The target was a DUF3575 domain-containing protein from the FCB group: MRKSPEEVTGKAARYRTDKTHNRRNSMRTAITILILLTAVSFAEEFNRHSFSIAFMPYPEAYRYPDVAYEYAFTKNDAIGFSTTLGVVNRFAYTRKIGYFCLAAGIGYASANLDIDDATRLYTVTAEYRQSFGDNFYTKLVAGGLFASDLPEDMPWIPILQLGFGYGF

The starting binder was a nanobody: QVQLVETGGGLVQPGGSLRLSCTASGFTSSRFAMTWYRQAPGKQRELVAVIITVFAIANYTDSVRGRFTISRDNTKNMVYLQMNSLKPEDTAVYYCNVRSDDSWGQGTQVTVSS

Backbone model:
Amino acid sequence: MRKSPEEVTGKAARYRTDKTHNRRNSMRTAITILILLTAVSFAEEFNRHSFSIAFMPYPEAYRYPDVAYEYAFTKNDAIGFSTTLGVVNRFAYTRKIGYFCLAAGIGYASANLDIDDATRLYTVTAEYRQSFGDNFYTKLVAGGLFASDLPEDMPWIPILQLGFGYGF
Amino acid sequence: QVQLVETGGGLVQPGGSLRLSCTASGFTSSRFAMTWYRQAPGKQRELVAVIITVFAIANYTDSVRGRFTISRDNTKNMVYLQMNSLKPEDTAVYYCNVRSDDSWGQGTQVTVSS
């Protein structure tokens, strides 16, 4: 009973024929995009993508991991998105400068997951990444988090994170 | 609606310790930060400490750094202020508050006196 009536008799056959044509075109497009992405990554000799997880090394904070995806559009420049269990969500730009990366981010925090009543936040951080192998790295992140919900006398909080990532 | 109740104040000698508690009713665990303020007689209310509720990361005004510790109990929706090495200048009414709520509780009196 889960199959729809649209698959009855000739409509199913015609749908399969139309689907096969569209699938072939979509398949060629997907394969072409994959080949181009693979070739670009190989030619530039740096990982285009990474996923990472990071923790604040405090007894109560380690249970709230920050999970991030990052896309490098040059060897020195990347944009990314990160989330801490949906409660803190950030978009950030990262620039490699010498031995460190500097990053600036903007995001939202809401424990109710209601973006309409969320606190706007900003981050400015430095990152050190230690690679091992071609794809793995650890990272140390230090910097400040600014938010309007923090007191005017103390509008920012220092942050420190330790993390592990996989680039490809 | 958020209601905040401060407890744990009292009279203590210099060098002593007190532990203040802030009990929240309503939906306060969803707020980004909770703060402790204090107000001495004839003075304006001043910041003491702030904690980011989700991460339990804290910061302090310079006059209490190293002596006071703000903490949170995630299971009970409570915030604490452990005050050690108390000085007469710490005498004040202490309030807890959430930044996005302009409501204030009655506070709890801390008196440090010989």
């Amino acid at each position: 009973m889960r199959k729809s009536p649209e698959e009855v008799t000739g409509k199913a056959a015609r749908y399969r024929t139309d689907k096969t044509h569209n699938r072939r075109n979509s398949m060629r497009t997907a394969i072409t995009i994959l080949i181009l992405l693979t070739a670009v990554s190989f030619a530039e000799e740096f990982n285009r993508h990474s996923f990472s997880i990071a923790f604040m090394p405090y007894p109560e904070a380690y249970r709230y991991p920050d999970v991030a995806y990052e896309y490098a559009f040059t060897k020195n420049d990347a944009i990314g998105f990160s989330t801490t269990l949906g409660v803190v969500n950030r978009f950030a730009y990262t620039r490699k400068i010498g031995y460190f990366c500097l990053a600036a981010g903007i995001g939202y925090a809401s424990a109710n997951l209601d973006i309409d009543d969320a606190t706007r936040l900003y981050t400015v951080t430095a990152e050190y990444r230690q690679s091992f192998g071609d794809n793995f790295y650890t990272k140390l992140v230090a910097g400040g988090l600014f938010a309007s919900d923090l007191p005017e006398d103390m509008p920012w909080i220092p942050i420190l994170q330790l993390g592990f990532g996989y680039g490809f | 609606q958020v209601q905040l109740v401060e407890t744990g104040g009292g009279l203590v000698q210099p060098g002593g310790s007190l532990r203040l508690s802030c009990t929240a009713s309503g939906f306060t665990s969803s707020r980004f930060a909770m703060t402790w303020y204090r107000q001495a007689p004839g003075k304006q209310r001043e910041l003491v400490a702030v904690i980011i509720t989700v991460f339990a990361i804290a910061n302090y005004t310079d006059s209490v750094r190293g002596r006071f510790t703000i903490s949170r109990d995630n299971t009970k929706n409570m915030v604490y202020l452990q005050m050690n090495s108390l000085k007469p200048e710490d005498t004040a009414v202490y309030y807890c508050n959430v930044r996005s709520d302009d409501s204030w509780g009655q506070g709890t009196q801390v008196t440090v006196s010989s």

Residues are numbered sequentially along each chain, not by an antibody scheme. The site combined a largely hydrophobic strand surface (target T84, V87, V88, L145, I157) with loops bearing Y58, Y64, M154 and the acidic E60, D117 and D149. The nanobody engaged it mainly through CDR1 and CDR2. No affinities were measured; every structure and outcome here is a prediction. Each variant was built on, and compared with, the best design so far, the incumbent.

## Variant 1

The first variant combined S30→K (CDR1), A56→G (CDR2) and R99→N (CDR3), whose original residues lay against target A111, E60 and D149, respectively. It was superior by the score and became the incumbent. K30 grazed target D117, G56 made no stable contact, and N99 stayed on D149. Framework R72 gained a salt bridge to target E60, possibly using room freed at position 56, although no mutation was isolated.

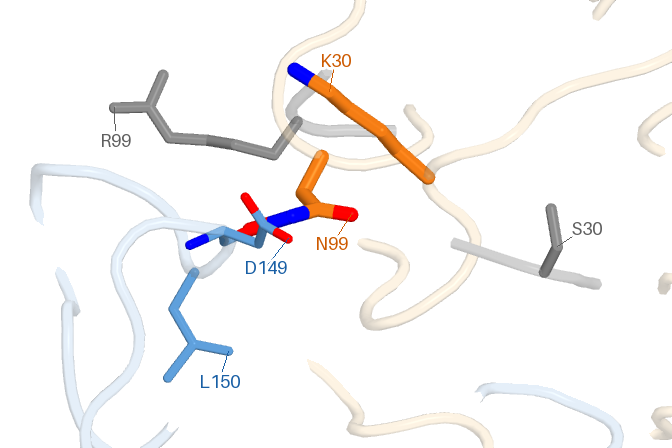
S30→K and R99→N near target D149 and L150, old binder overlaid on the new pose, with old side chains gray, new ones orange and target residues blue. Dashes in these pictures mark polar contacts in a single prediction; the discussion ignores those that don't recur across predictions.

## Variant 2

A33→P replaced a CDR1 alanine that only brushed target D149 and L150. The result was inferior by the score. Proline packed against both, but binder F32 lost them and target A147, suggesting that the rigid ring displaced its neighbor.

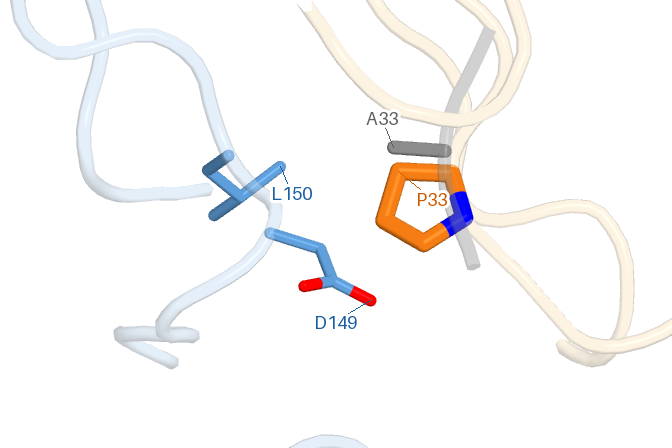
A33→P beside target D149 and L150.

## Variant 3

S29→R altered a CDR1 serine skimming target D117, and I57→V shortened a CDR2 residue resting on target M56, Y58 and I157. The score was essentially unchanged, and the incumbent stayed. Valine kept all those partners, while R29 formed a salt bridge to target D149 without evident net benefit.

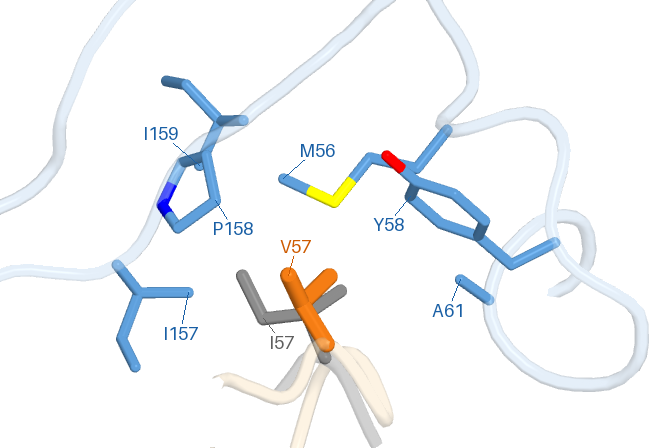
I57→V among target M56, Y58 and I157.

## Variant 4

S29→Y and T35→I changed residues lightly touching target D117 and P151; F55→G removed a CDR2 ring lying on target Y64, T84 and V88. This combination scored as inferior. I35 packed on P151, but Y29 found no steady partner and G55 made only glancing contacts. Losing the ring was the likeliest cost.

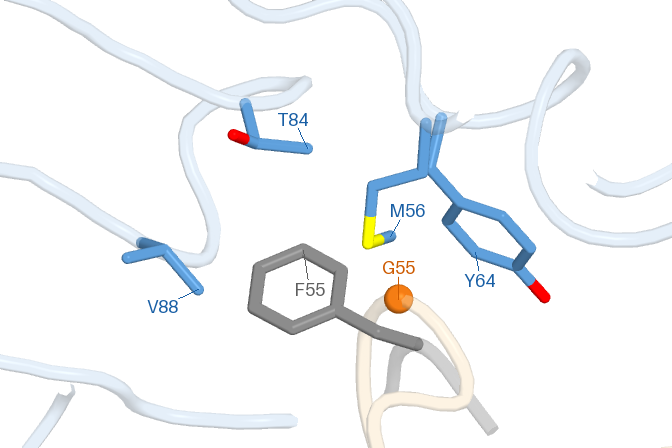
F55→G with target M56, Y64, T84 and V88.

## Variant 5

T28→I changed a CDR1 residue with no persistent target contact. The score could scarcely separate it from the incumbent, which was retained. Isoleucine likewise stayed clear of the target.

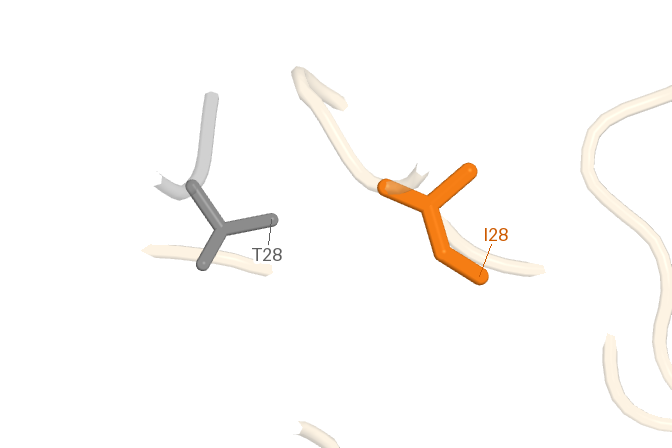
T28→I, old binder overlaid on the new pose, with no target residue close enough to draw.

## Variant 6

V50→I, A58→L and N59→E all fell in CDR2. V50 had contacted target P151, M154 and I157, and A58 had grazed I157 and P158. N59 had packed on M154, I157 and P158 and hydrogen-bonded to the target's W156 backbone. By the score, the variant was far inferior. I50 lost I157, L58 had no stable partner, and E59 kept only M154. Glutamate lacks asparagine's amide donor, a plausible but unisolated cause.

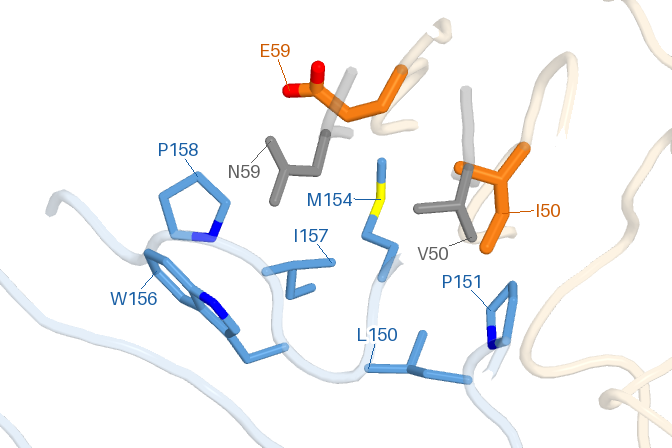
V50→I and N59→E near target M154, W156 and I157.

## Variant 7

N99→K lengthened the CDR3 residue lying against target D149. It scored about level with the incumbent and was not kept. Lysine hydrogen-bonded to the backbone of target S148 and L150, but binder F32 left L150, perhaps offsetting the gain.

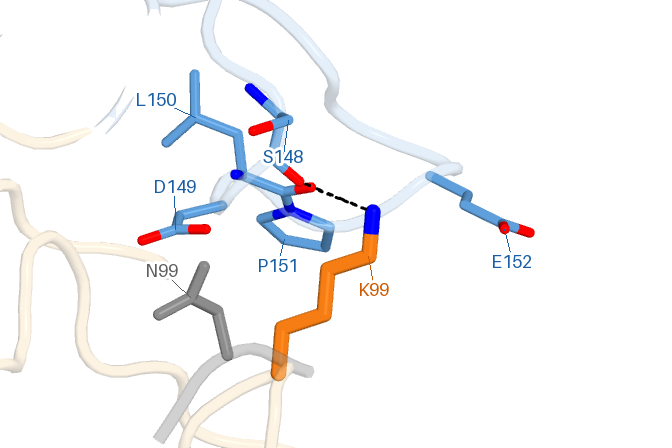
N99→K beside target S148, D149 and L150.

## Variant 8

K30→R and A58→H changed peripheral residues, near target D117 and I157/P158 respectively. F32→Y added a hydroxyl to a ring seated on target A109, T119, A147, D149 and L150. The score placed this variant below the incumbent, as inferior. H58 remained peripheral, and neither R30 nor Y32 held a steady contact. The hydroxyl may have been poorly accommodated on this partly nonpolar patch.

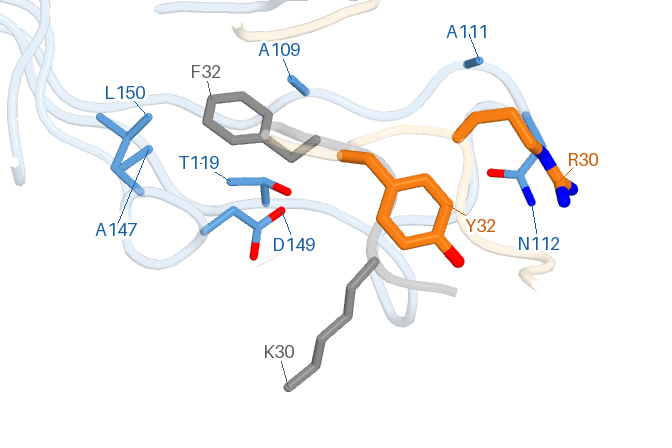
F32→Y and K30→R near target A109, T119, A147 and L150.

## Variant 9

I57→A trimmed the side chain touching target M56, Y58 and I157. This proved superior by the score and was carried forward. Alanine kept only Y58, while binder F55 exchanged target Y64 for L145 and binder R72 hydrogen-bonded to the target's P59 backbone. Removing more bulk than valine had may have let CDR2 settle, even though binder D73 approached the like-charged target E60.

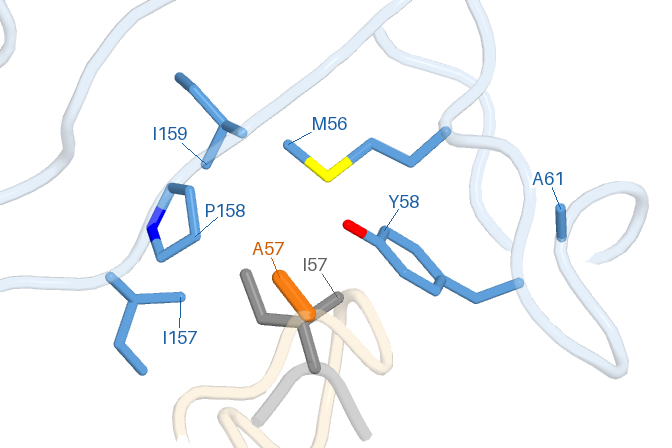
I57→A among target M56, Y58 and I157.

## Variant 10

A33→F enlarged a residue just reaching target L150, and V54→M lengthened a CDR2 residue on target Y64 and V88. The score judged the pair superior, making it the new incumbent. F33 spread across target T119, L145, A147, D149, L150 and I157, and M54 lay on Y64, T84 and V87. Binder F32 shifted toward target V88, and F55 regained Y64. Together the larger side chains probably covered the hydrophobic surface more completely.

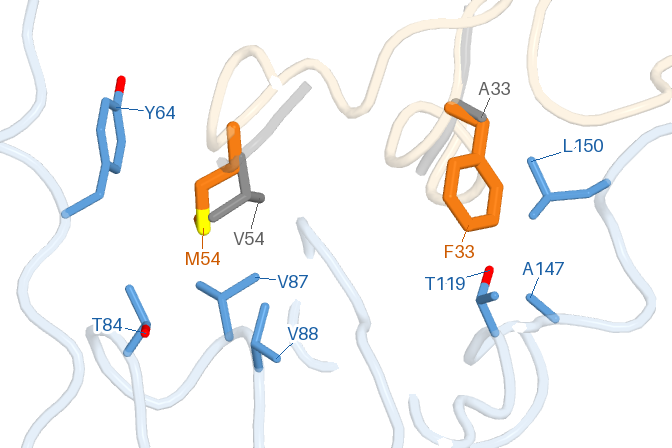
A33→F and V54→M with target Y64, T84, V87, T119 and L150.

## Variant 11

F33→P removed that broadly packed ring, A57→Y enlarged the alanine on target Y58, and N99→D altered a residue now hydrogen-bonded to target T119. An inferior score resulted. The pose shifted: P33 held only target D149 and L150, Y57 reached M56, V88, L145 and I157, and D99 sat near the negative D149. Lost packing, crowding and repulsion could each have contributed.

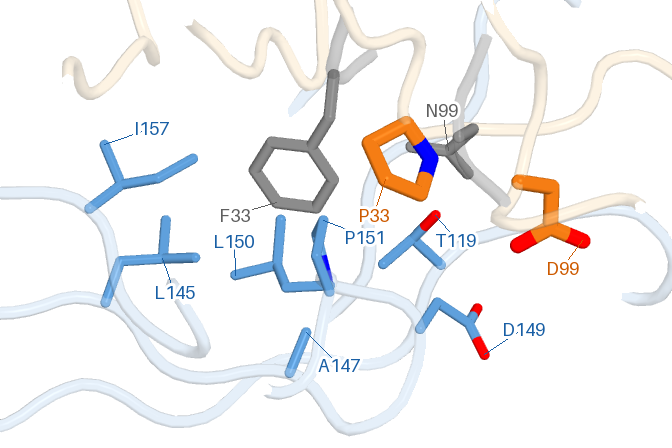
F33→P and N99→D near target T119, L145 and D149.

## Variant 12

T28→I was paired with S29→T and F55→L. T28 had no steady partner, S29 now touched target N112 and hydrogen-bonded to D117, and F55 covered target M56, Y64, T84 and V88. The variant was inferior by the score. I28 and T29 made no stable contact; L55 gained a backbone hydrogen bond to target Y58 but lost M56 and Y64. Either the serine's bond or the ring's reach may have been missed.

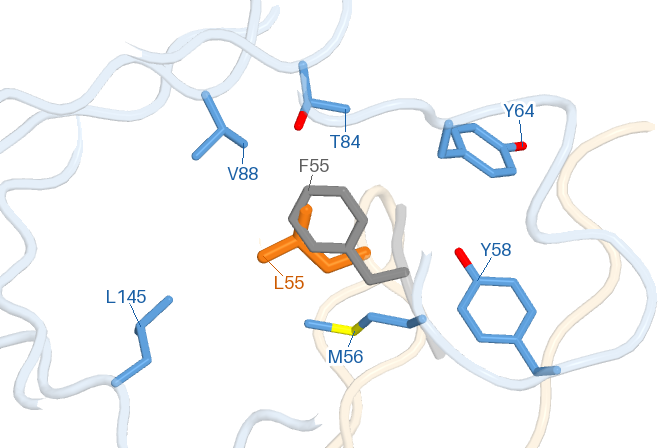
F55→L with target M56, Y58, Y64, T84 and V88.

## Variant 13

M54→V reversed the earlier mutation on target Y64, T84 and V87, while A58→T changed the alanine grazing target I157 and P158. By the score, this was inferior by a wide margin. T58 stayed peripheral, V54 traded Y64 for V88, and binder F33 lost target T119, L145 and A147. Methionine may have helped seat F33, though threonine could share responsibility.

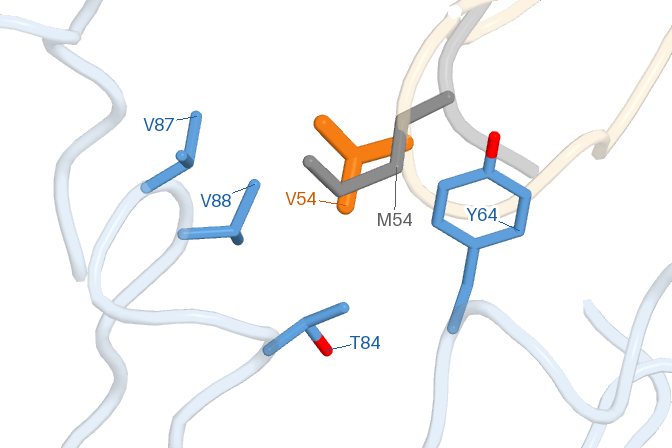
M54→V with target Y64, T84, V87 and V88.

## Variant 14

F55→M alone replaced the ring on target M56, Y64, T84 and V88. It scored as greatly inferior. Methionine touched V88 and L145 and formed a backbone hydrogen bond to target Y58, but binder F33 lost T119 and L145. As with leucine, hydrophobicity seemed insufficient without the flat ring.

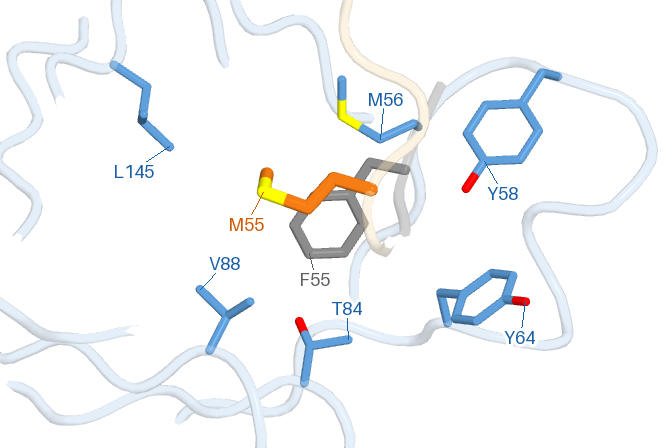
F55→M with target Y58, Y64, V88 and L145.

## Variant 15

F33→M alone replaced the ring spanning target T119, L145, A147, D149, L150 and I157. The score marked it far inferior. Methionine retained only D149 and L150, and binder F55 and A57 lost target Y64 and Y58, respectively. The phenyl ring thus appeared to support the wider interface.

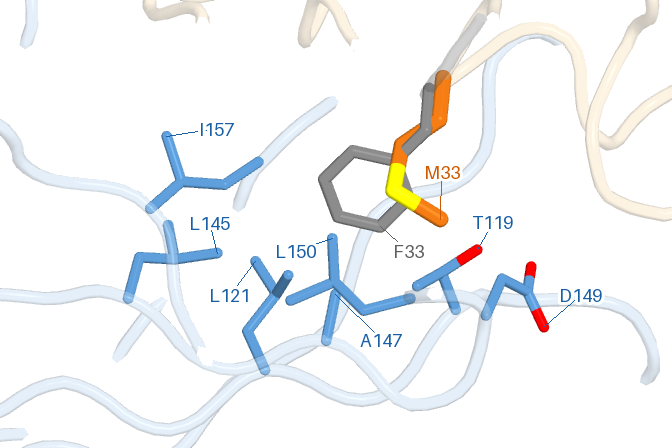
F33→M among target T119, L145, D149, L150 and I157.

## Variant 16

F33→H put a polar ring in the same position, and S100→K changed a CDR3 serine skimming target D149. The pair was inferior by the score. K100 packed on D149, and H33 touched D149 and L150 and hydrogen-bonded to the D149 backbone. These contacts apparently failed to replace phenylalanine's packing on target L145 and I157.

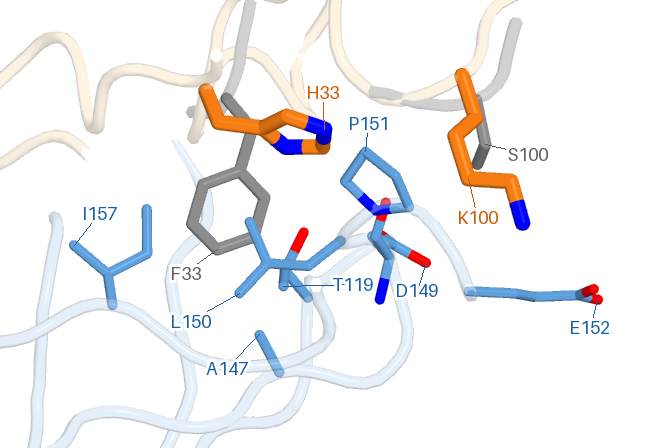
F33→H and S100→K near target D149, L150 and I157.

## What the predictions favored

The best design was variant 10, far superior to the start by the score and with a confidently predicted interface. It carried S30→K, A33→F, V54→M, A56→G, I57→A and R99→N.

Its sequence was: QVQLVETGGGLVQPGGSLRLSCTASGFTSKRFFMTWYRQAPGKQRELVAVIITMFGAANYTDSVRGRFTISRDNTKNMVYLQMNSLKPEDTAVYYCNVNSDDSWGQGTQVTVSS

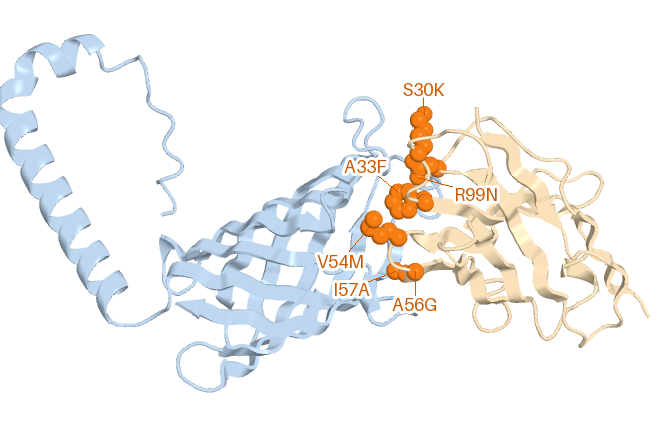
The final complex, target pale blue and binder pale orange, with side chains differing from the start as orange spheres.

The predictions favored broad hydrophobic coverage, most clearly from binder F33 on target L145, L150 and I157 and binder F55 on target M56, Y64, T84 and V88. They also favored a small residue at binder position 57. Evidence from combined mutations supported binder F32, a long nonpolar M54, and N59 bonded to the target's W156 backbone, while binder L47 and V50 covered target M154.

Substitution at binder position 28 and added positive charge near target D149 brought no clear predicted gain. The changes to avoid were replacing either key phenylalanine, even with methionine, and, less certainly, enlarging binder positions 57 or 58 or placing an acid at 59 or 99.